Fitting a nanobody to a sulfur carrier protein

How does a binder grip a surface where small, nonpolar residues sit right beside charged and polar ones? Covering the nonpolar patches is generally favorable, but any polar group that loses its water in the process needs a new partner. This is the problem posed by a largely helical site on the molybdopterin synthase sulfur carrier subunit from an unclassified Chloroflexota bacterium.

The target sequence, possibly one domain of the protein: MSSKVTVKLFASFREIIGNGNLEFPLPENGSLTAGELLAQLVQKYTALGGPARTCRIMINRQYASSNSPLSPGDEVAFIPPVGGGSD

The starting nanobody: QVQLVESGGGLVQAGGSLRLSCAVSGRTDRIYYMGWFRQAPGKEREFVATILVLLGDTLYADSVKGRFTISRDTAKNMVFLQMNSLKIEDTALYYCAVLTNLRYPPKTSVAGYDYWGQGTQVTVSS

Folding the sequences together gives this model.
């Protein structure tokens, strides 16, 4: 089974990508940071560019930075800032 | 298809400063890292600095940390290298490079970079 992480998607990320989560493969012989994963998502879904620059990053439910390395089986969340409005 | 053009090289005395620029054109929406490498005569091309374009995270070779600063202008697709406190051993041909594929090898390795400029010469004299 190839190495991967689970990505949890909220708010505008979920809306733009069309899913609440996805599996993301890790490189076989290299490392990947949370910021690099995010950059790949923005490349695929260009509308994420704005939210990506201001989102909070969580790894395994703990605060993380864009430089944080990813390990197989990690749960990574990108949490954009939430508008204060109501429906 | 990415094209890179470096500028700003020249002759400078030890202790001096130079600022290198790299203009990037073509398919720029696929770039993850913009970096600088250098090659001194008789040596292999070596990593100097790189920046994650989306978020601005930087990495530096130990030999230049504290003296060189990489930056970018995302609106103009430019990357810069501010070189301060220059030493004779900084003499090299400096290359701008872009990394468009994160599947293979690290952002600090020549092999990770897909497109290269032709280089700008920096010569540091005593």
């Amino acid at each position: 089974m190839s190495s991967k992480v689970t990505v949890k998607l909220f708010a505008s990320f979920r809306e733009i990508i069309g899913n609440g989560n996805l599996e993301f493969p890790l490189p076989e012989n290299g490392s990947l940071t949370a910021g690099e994963l995010l950059a790949q998502l923005v490349q695929k879904y260009t509308a994420l560019g704005g939210p990506a620059r201001t989102c909070r990053i969580m790894i395994n439910r703990q605060y993380a930075s864009s430089n944080s390395p990813l390990s197989p089986g990690d749960e990574v969340a990108f949490i954009p800032p939430v508008g204060g409005g109501s429906d | 298809q990415v094209q890179l053009v470096e500028s700003g090289g020249g002759l400078v005395q030890a202790g001096g400063s130079l600022r290198l620029s790299c203009a990037v054109s073509g398919r720029t929406d696929r770039i993850y890292y913009m970096g600088w490498f250098r090659q001194a005569p008789g040596k292999e091309r070596e990593f100097v600095a790189t920046i994650l374009v989306l978020l601005g995270d930087t990495l530096y070779a130990d030999s230049v940390k504290g003296r060189f600063t990489i930056s970018r202008d995302t609106a103009k697709n430019m990357v810069f290298l501010q070189m301060n406190s220059l030493k004779i051993e900084d003499t090299a041909l400096y290359y701008c490079a872009v990394l468009t594929n994160l599947r293979y090898p690290p952002k600090t390795s020549v092999a990770g970079y897909d497109y290269w400029g032709q280089g700008t010469q920096v010569t540091v004299s005593s």

Residues are numbered sequentially along each chain, without an antibody numbering scheme. Each step makes one or more substitutions in the parent, the best design up to that point. All structures are computed rather than measured, as is every verdict on whether binding rises, falls or holds steady.

1. R30I in CDR1 is paired with D114S in CDR3. The binder's Arg30 makes a backbone hydrogen bond to target Gln43, while its Asp114 has no lasting contact with the target. The pair scores above the starting design and becomes the parent. Ile30 keeps the backbone bond and Ser114 remains unengaged, so the contacts do not explain the gain, and neither substitution can be credited alone.

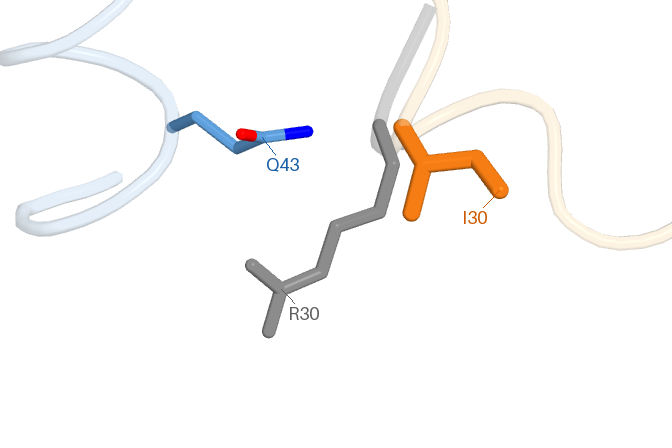
R30I beside target Gln43, with the old side chain in gray, the new one in orange and the target in blue. The close-ups each come from a single predicted structure, whose polar contacts are dashed; a bond that most other predictions lack is treated as absent in the text.

2. L55F enlarges a CDR2 leucine that rests against target Gly35. Computed binding goes down, and the parent stays. Phe55 reaches target Gly35, Leu38, Ile57 and Ser66, but the binder's neighboring Leu54 loses touch with target Val42. The ring may win its extra contacts by nudging the loop out of a better fit.

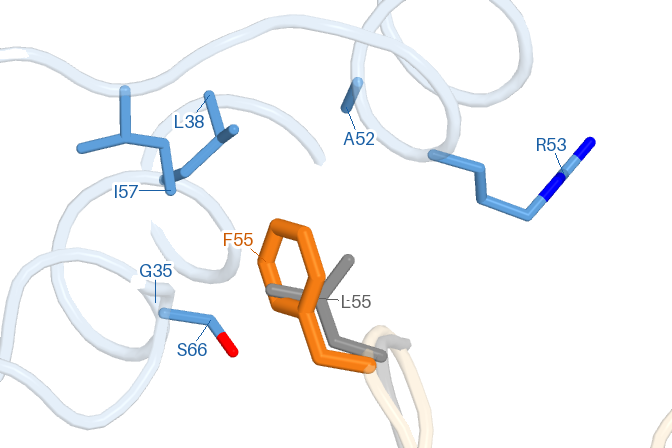
L55F among target Gly35, Leu38, Ile57 and Ser66.

3. Y32Q and L55H alter CDR1 and CDR2 together. The binder's Tyr32 lies across target Ala39, Gln40 and Gln43, hydrogen bonding to the last, and its Leu55 meets target Gly35. The variant scores far below the parent and is dropped. It has no reliable modelled pose. Both substitutions trade nonpolar surface for polar groups, a plausible cost, but this step cannot separate their effects.

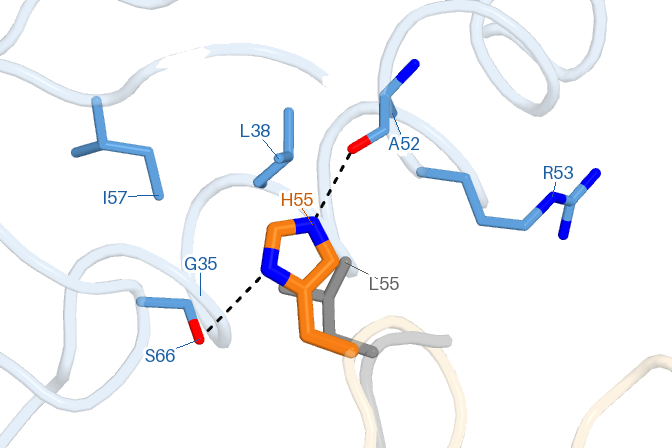
L55H near target Gly35, Leu38, Ala52 and Ser66.

4. Y33N replaces a CDR1 tyrosine that both leans on target Glu36 and hydrogen bonds to it. The substitution is predicted to be severely damaging and is not kept. No trustworthy bound arrangement emerges. Asparagine can donate hydrogen bonds, but it probably lacks the reach and broad face that tyrosine offers this glutamate.

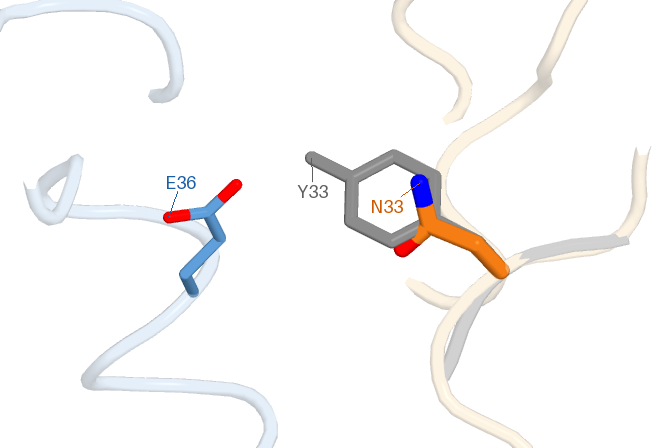
Y33N, laid onto the parent's pose, with target Glu36.

5. I31T in CDR1 is combined with L55F. In the parent, Ile31 only grazes target Gln43, and Leu55 sits against target Gly35. The combination underperforms badly in silico and is set aside. Thr31 makes no consistent contact, Phe55 touches target Gly35, Leu38 and Ser66, and the binder's Leu54 loses both Val42 and Arg53 on the target. The drop exceeds that for L55F alone, suggesting that Ile31 matters, at least alongside Phe55, perhaps by supporting loop shape.

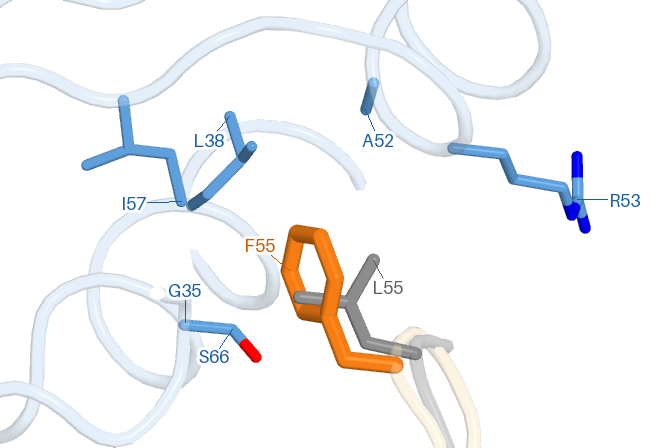
L55F with target Gly35, Leu38, Arg53 and Ser66.

6. Y33S puts a serine in place of the tyrosine that contacts and hydrogen bonds to target Glu36. Computed binding falls steeply, so Tyr33 stays. The variant cannot be placed on the target with confidence. A hydroxyl alone is apparently insufficient without the ring that carries it outward and supplies packing surface.

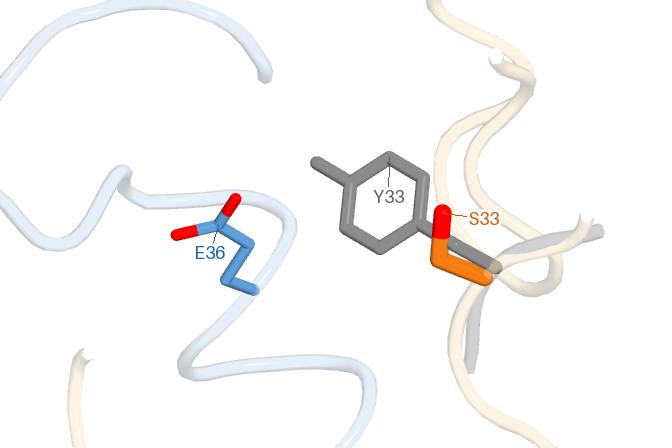
Y33S, superimposed on the parent's pose, beside target Glu36.

7. L52K introduces a positive charge in CDR2, where Leu52 nestles against target Gly35. It is predicted to destabilize the complex greatly and is discarded. The binding geometry is uncertain, leaving no new contacts to interpret. Although target Glu36 is nearby, the likely problem is that lysine is flexible and costly to strip of water, a poor replacement for a snug leucine.

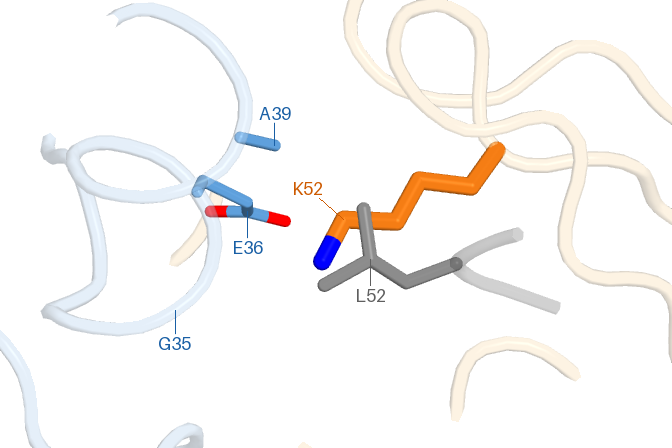
L52K near target Gly35, Glu36 and Ala39.

8. I30L exchanges isomers at the CDR1 position whose backbone bonds to target Gln43. The substitution is predicted to be tolerated, scoring about level with the parent, which is retained. Leu30 merely brushes that glutamine, and the hydrogen bond is no longer seen. Neither this bond nor the exact branching of the side chain seems decisive.

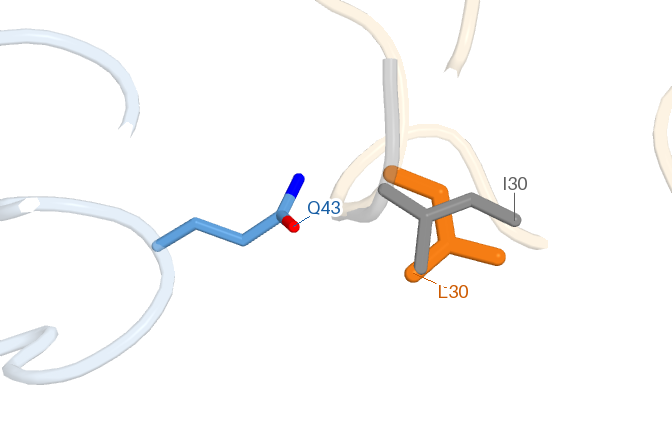
I30L next to target Gln43.

9. L55G removes the CDR2 side chain that covers target Gly35. The result scores far below the parent and goes no further. No dependable pose is found. Glycine probably leaves a gap at the interface, and its backbone freedom may also loosen the loop.

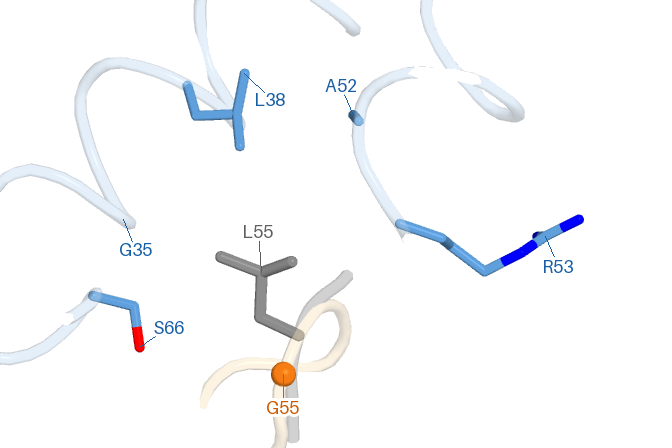
L55G with target Gly35, Leu38 and Ser66.

10. L102Y and K107A both change CDR3. The binder's Leu102 presses on target Glu36 and Gln40, while its Lys107 forms a salt bridge with the same glutamate. Together the substitutions are predicted to be highly damaging, and neither is kept. The modelled complex is too uncertain to read. Losing the charge partner, adding a bulky ring, or both could be responsible.

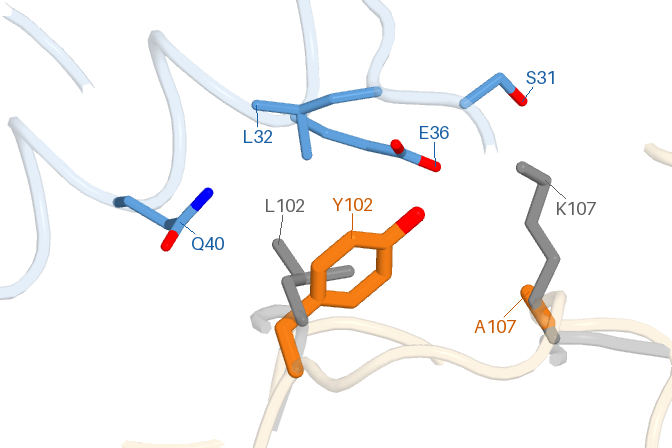
L102Y and K107A, laid onto the parent's pose, with target Ser31, Leu32, Glu36 and Gln40.

11. L55H, now alone, replaces the leucine against target Gly35 with a polar ring. Computed binding goes down sharply, and the parent stands. His55 hydrogen bonds to the backbone of target Ala52 and touches target Ser66, while the binder's Leu54 shifts from target Arg53 to target Ala52. The new bond apparently cannot repay the disturbed nonpolar fit. This substitution could account for the loss in step 3, leaving the effect of Y32Q unknown.

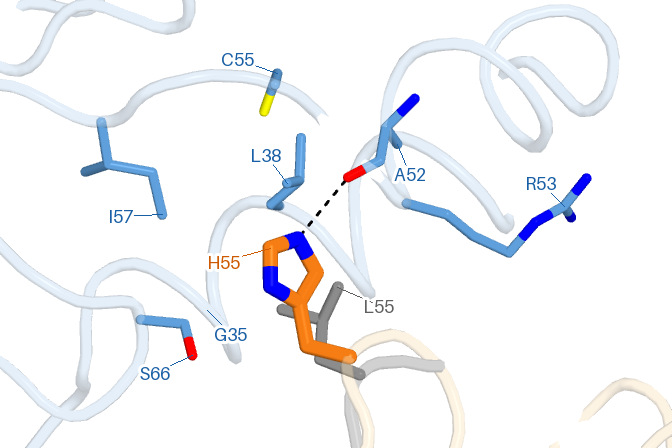
L55H among target Gly35, Ala52, Arg53 and Ser66.

12. D57S removes the charge from a CDR2 residue that hydrogen bonds to target Ser66. Computed binding is essentially unchanged, and the parent keeps Asp57. Ser57 bonds to target Ser66 and Asn67, and the binder's Leu55 gains contact with that same target serine. A small polar group seems sufficient for this target loop, with or without a negative charge.

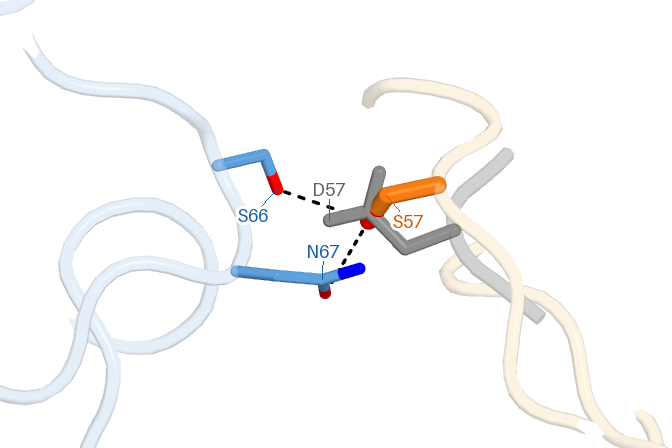
D57S beside target Ser66 and Asn67.

13. Y32L substitutes an aliphatic side chain for the CDR1 tyrosine that spans target Ala39, Gln40 and Gln43 and hydrogen bonds to the last. The variant outperforms the parent in silico and takes its place. The binder's Leu32 covers the same residues without the hydrogen bond, and its Thr100, in CDR3, gains a backbone bond to target Gln43. Leucine may fit the helix more compactly, letting the glutamine find another partner.

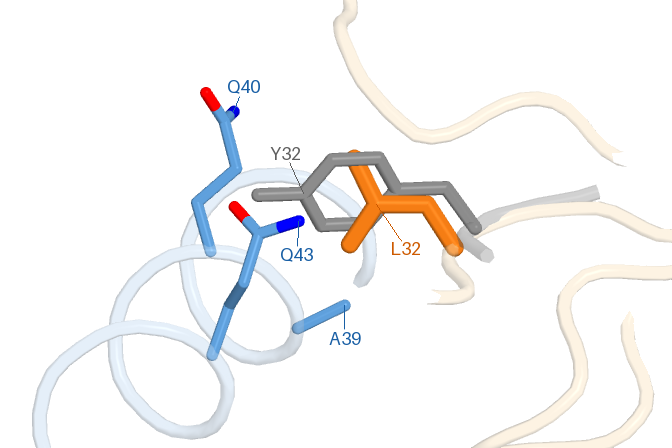
Y32L against target Ala39, Gln40 and Gln43.

14. L52I moves the branch point of the CDR2 leucine that contacts target Gly35. The change is predicted to destabilize the complex strongly, so Leu52 remains. Ile52 meets target Glu36 instead, and the binder's Leu102 loses its contact with target Gln40. Taken with L52K, this suggests that the position needs leucine's particular shape as well as its nonpolar character.

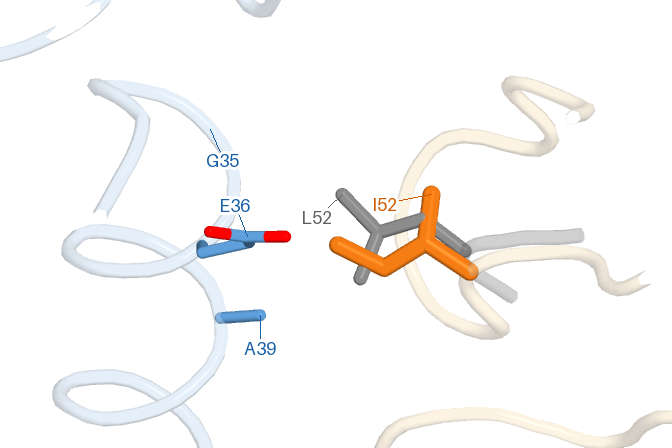
L52I with target Gly35, Glu36 and Ala39.

15. Y33H offers a smaller aromatic ring where Tyr33 lies against target Glu36 and bonds to it. It scores below the parent and is not adopted. His33 keeps the hydrogen bond but loses the packing. Elsewhere, binder residues Leu52, Asp57 and Leu102 gain contact with target Glu36, Ser66 and Leu32, respectively. However, the binder's Leu54 and Leu55 part from target Leu38, and its Thr100 no longer bonds to target Gln43. Histidine seems to do part of tyrosine's job, which would fit a milder loss than asparagine or serine caused in the earlier parent.

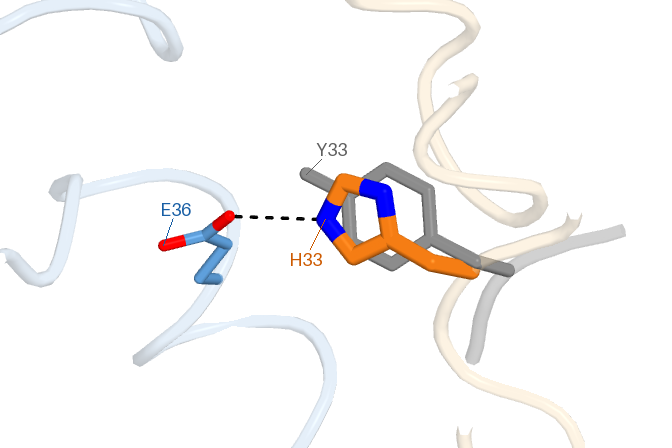
Y33H next to target Glu36.

16. Y104G strips the side chain from a CDR3 tyrosine that has no persistent contact with the target. The substitution is predicted to be advantageous and is carried forward. Gly104 makes no lasting contact either, so the contacts offer no explanation. Glycine might let CDR3 settle into a more comfortable shape, but that is conjecture.

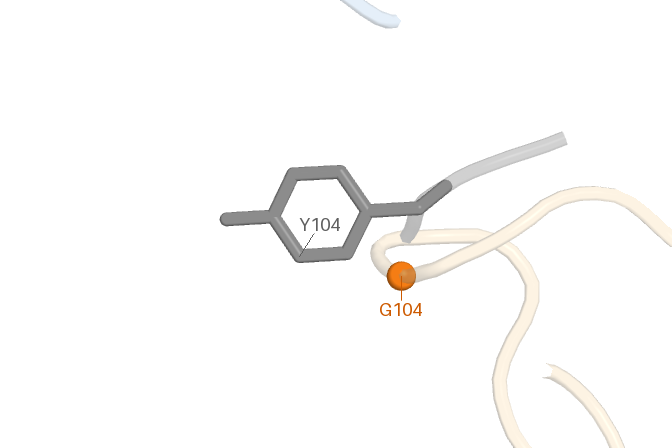
Y104G, with no target residue close enough to be drawn.

The best design comes from step 16. It carries R30I, Y32L, Y104G and D114S, scores far above the starting nanobody, and has a confidently predicted interface.

Its sequence: QVQLVESGGGLVQAGGSLRLSCAVSGRTDIILYMGWFRQAPGKEREFVATILVLLGDTLYADSVKGRFTISRDTAKNMVFLQMNSLKIEDTALYYCAVLTNLRGPPKTSVAGYSYWGQGTQVTVSS

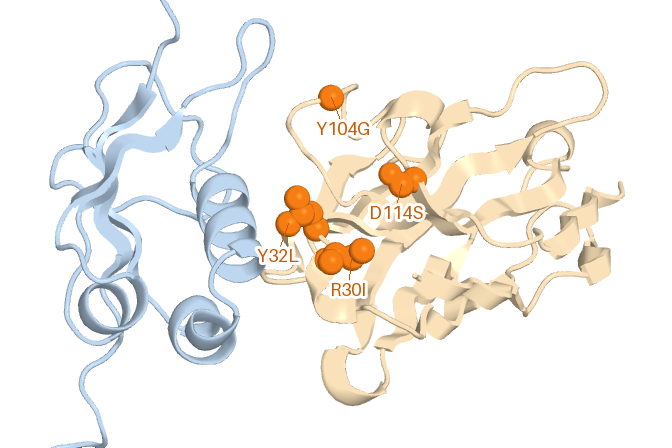
The whole final complex, with the target in pale blue, the binder in pale orange and the side chains that differ from the start as orange spheres.

The predictions favor a binder that covers the target helix from Gly35 to Gln43 with closely fitting leucines. The binder's Leu52 and Leu55 sit over target Gly35, its Leu54 (never varied) touches target Leu38, Ala39, Val42 and Arg53, and leucine is preferred to tyrosine at binder position 32. Target Glu36 is met by the binder's Tyr33, Leu102 and Lys107. Tyrosine beats every replacement tried at position 33, while the leucine and lysine were tested only as a pair.

The edges look more forgiving. Binder position 30 accepts isoleucine or leucine, position 57 accepts aspartate or serine, and glycine is favored over tyrosine at 104. In the final model, the binder's Arg103 also rests on target Pro25 and bonds to its backbone, while framework Arg72 lies near target Arg53, a possible repulsion that remains untested.

The predictions argue against shortening the binder's Tyr33, adding charge or moving the branch at its position 52, and putting a ring or a glycine at its position 55. Across this site, they favor preserving the central fit over collecting new contacts that disturb it.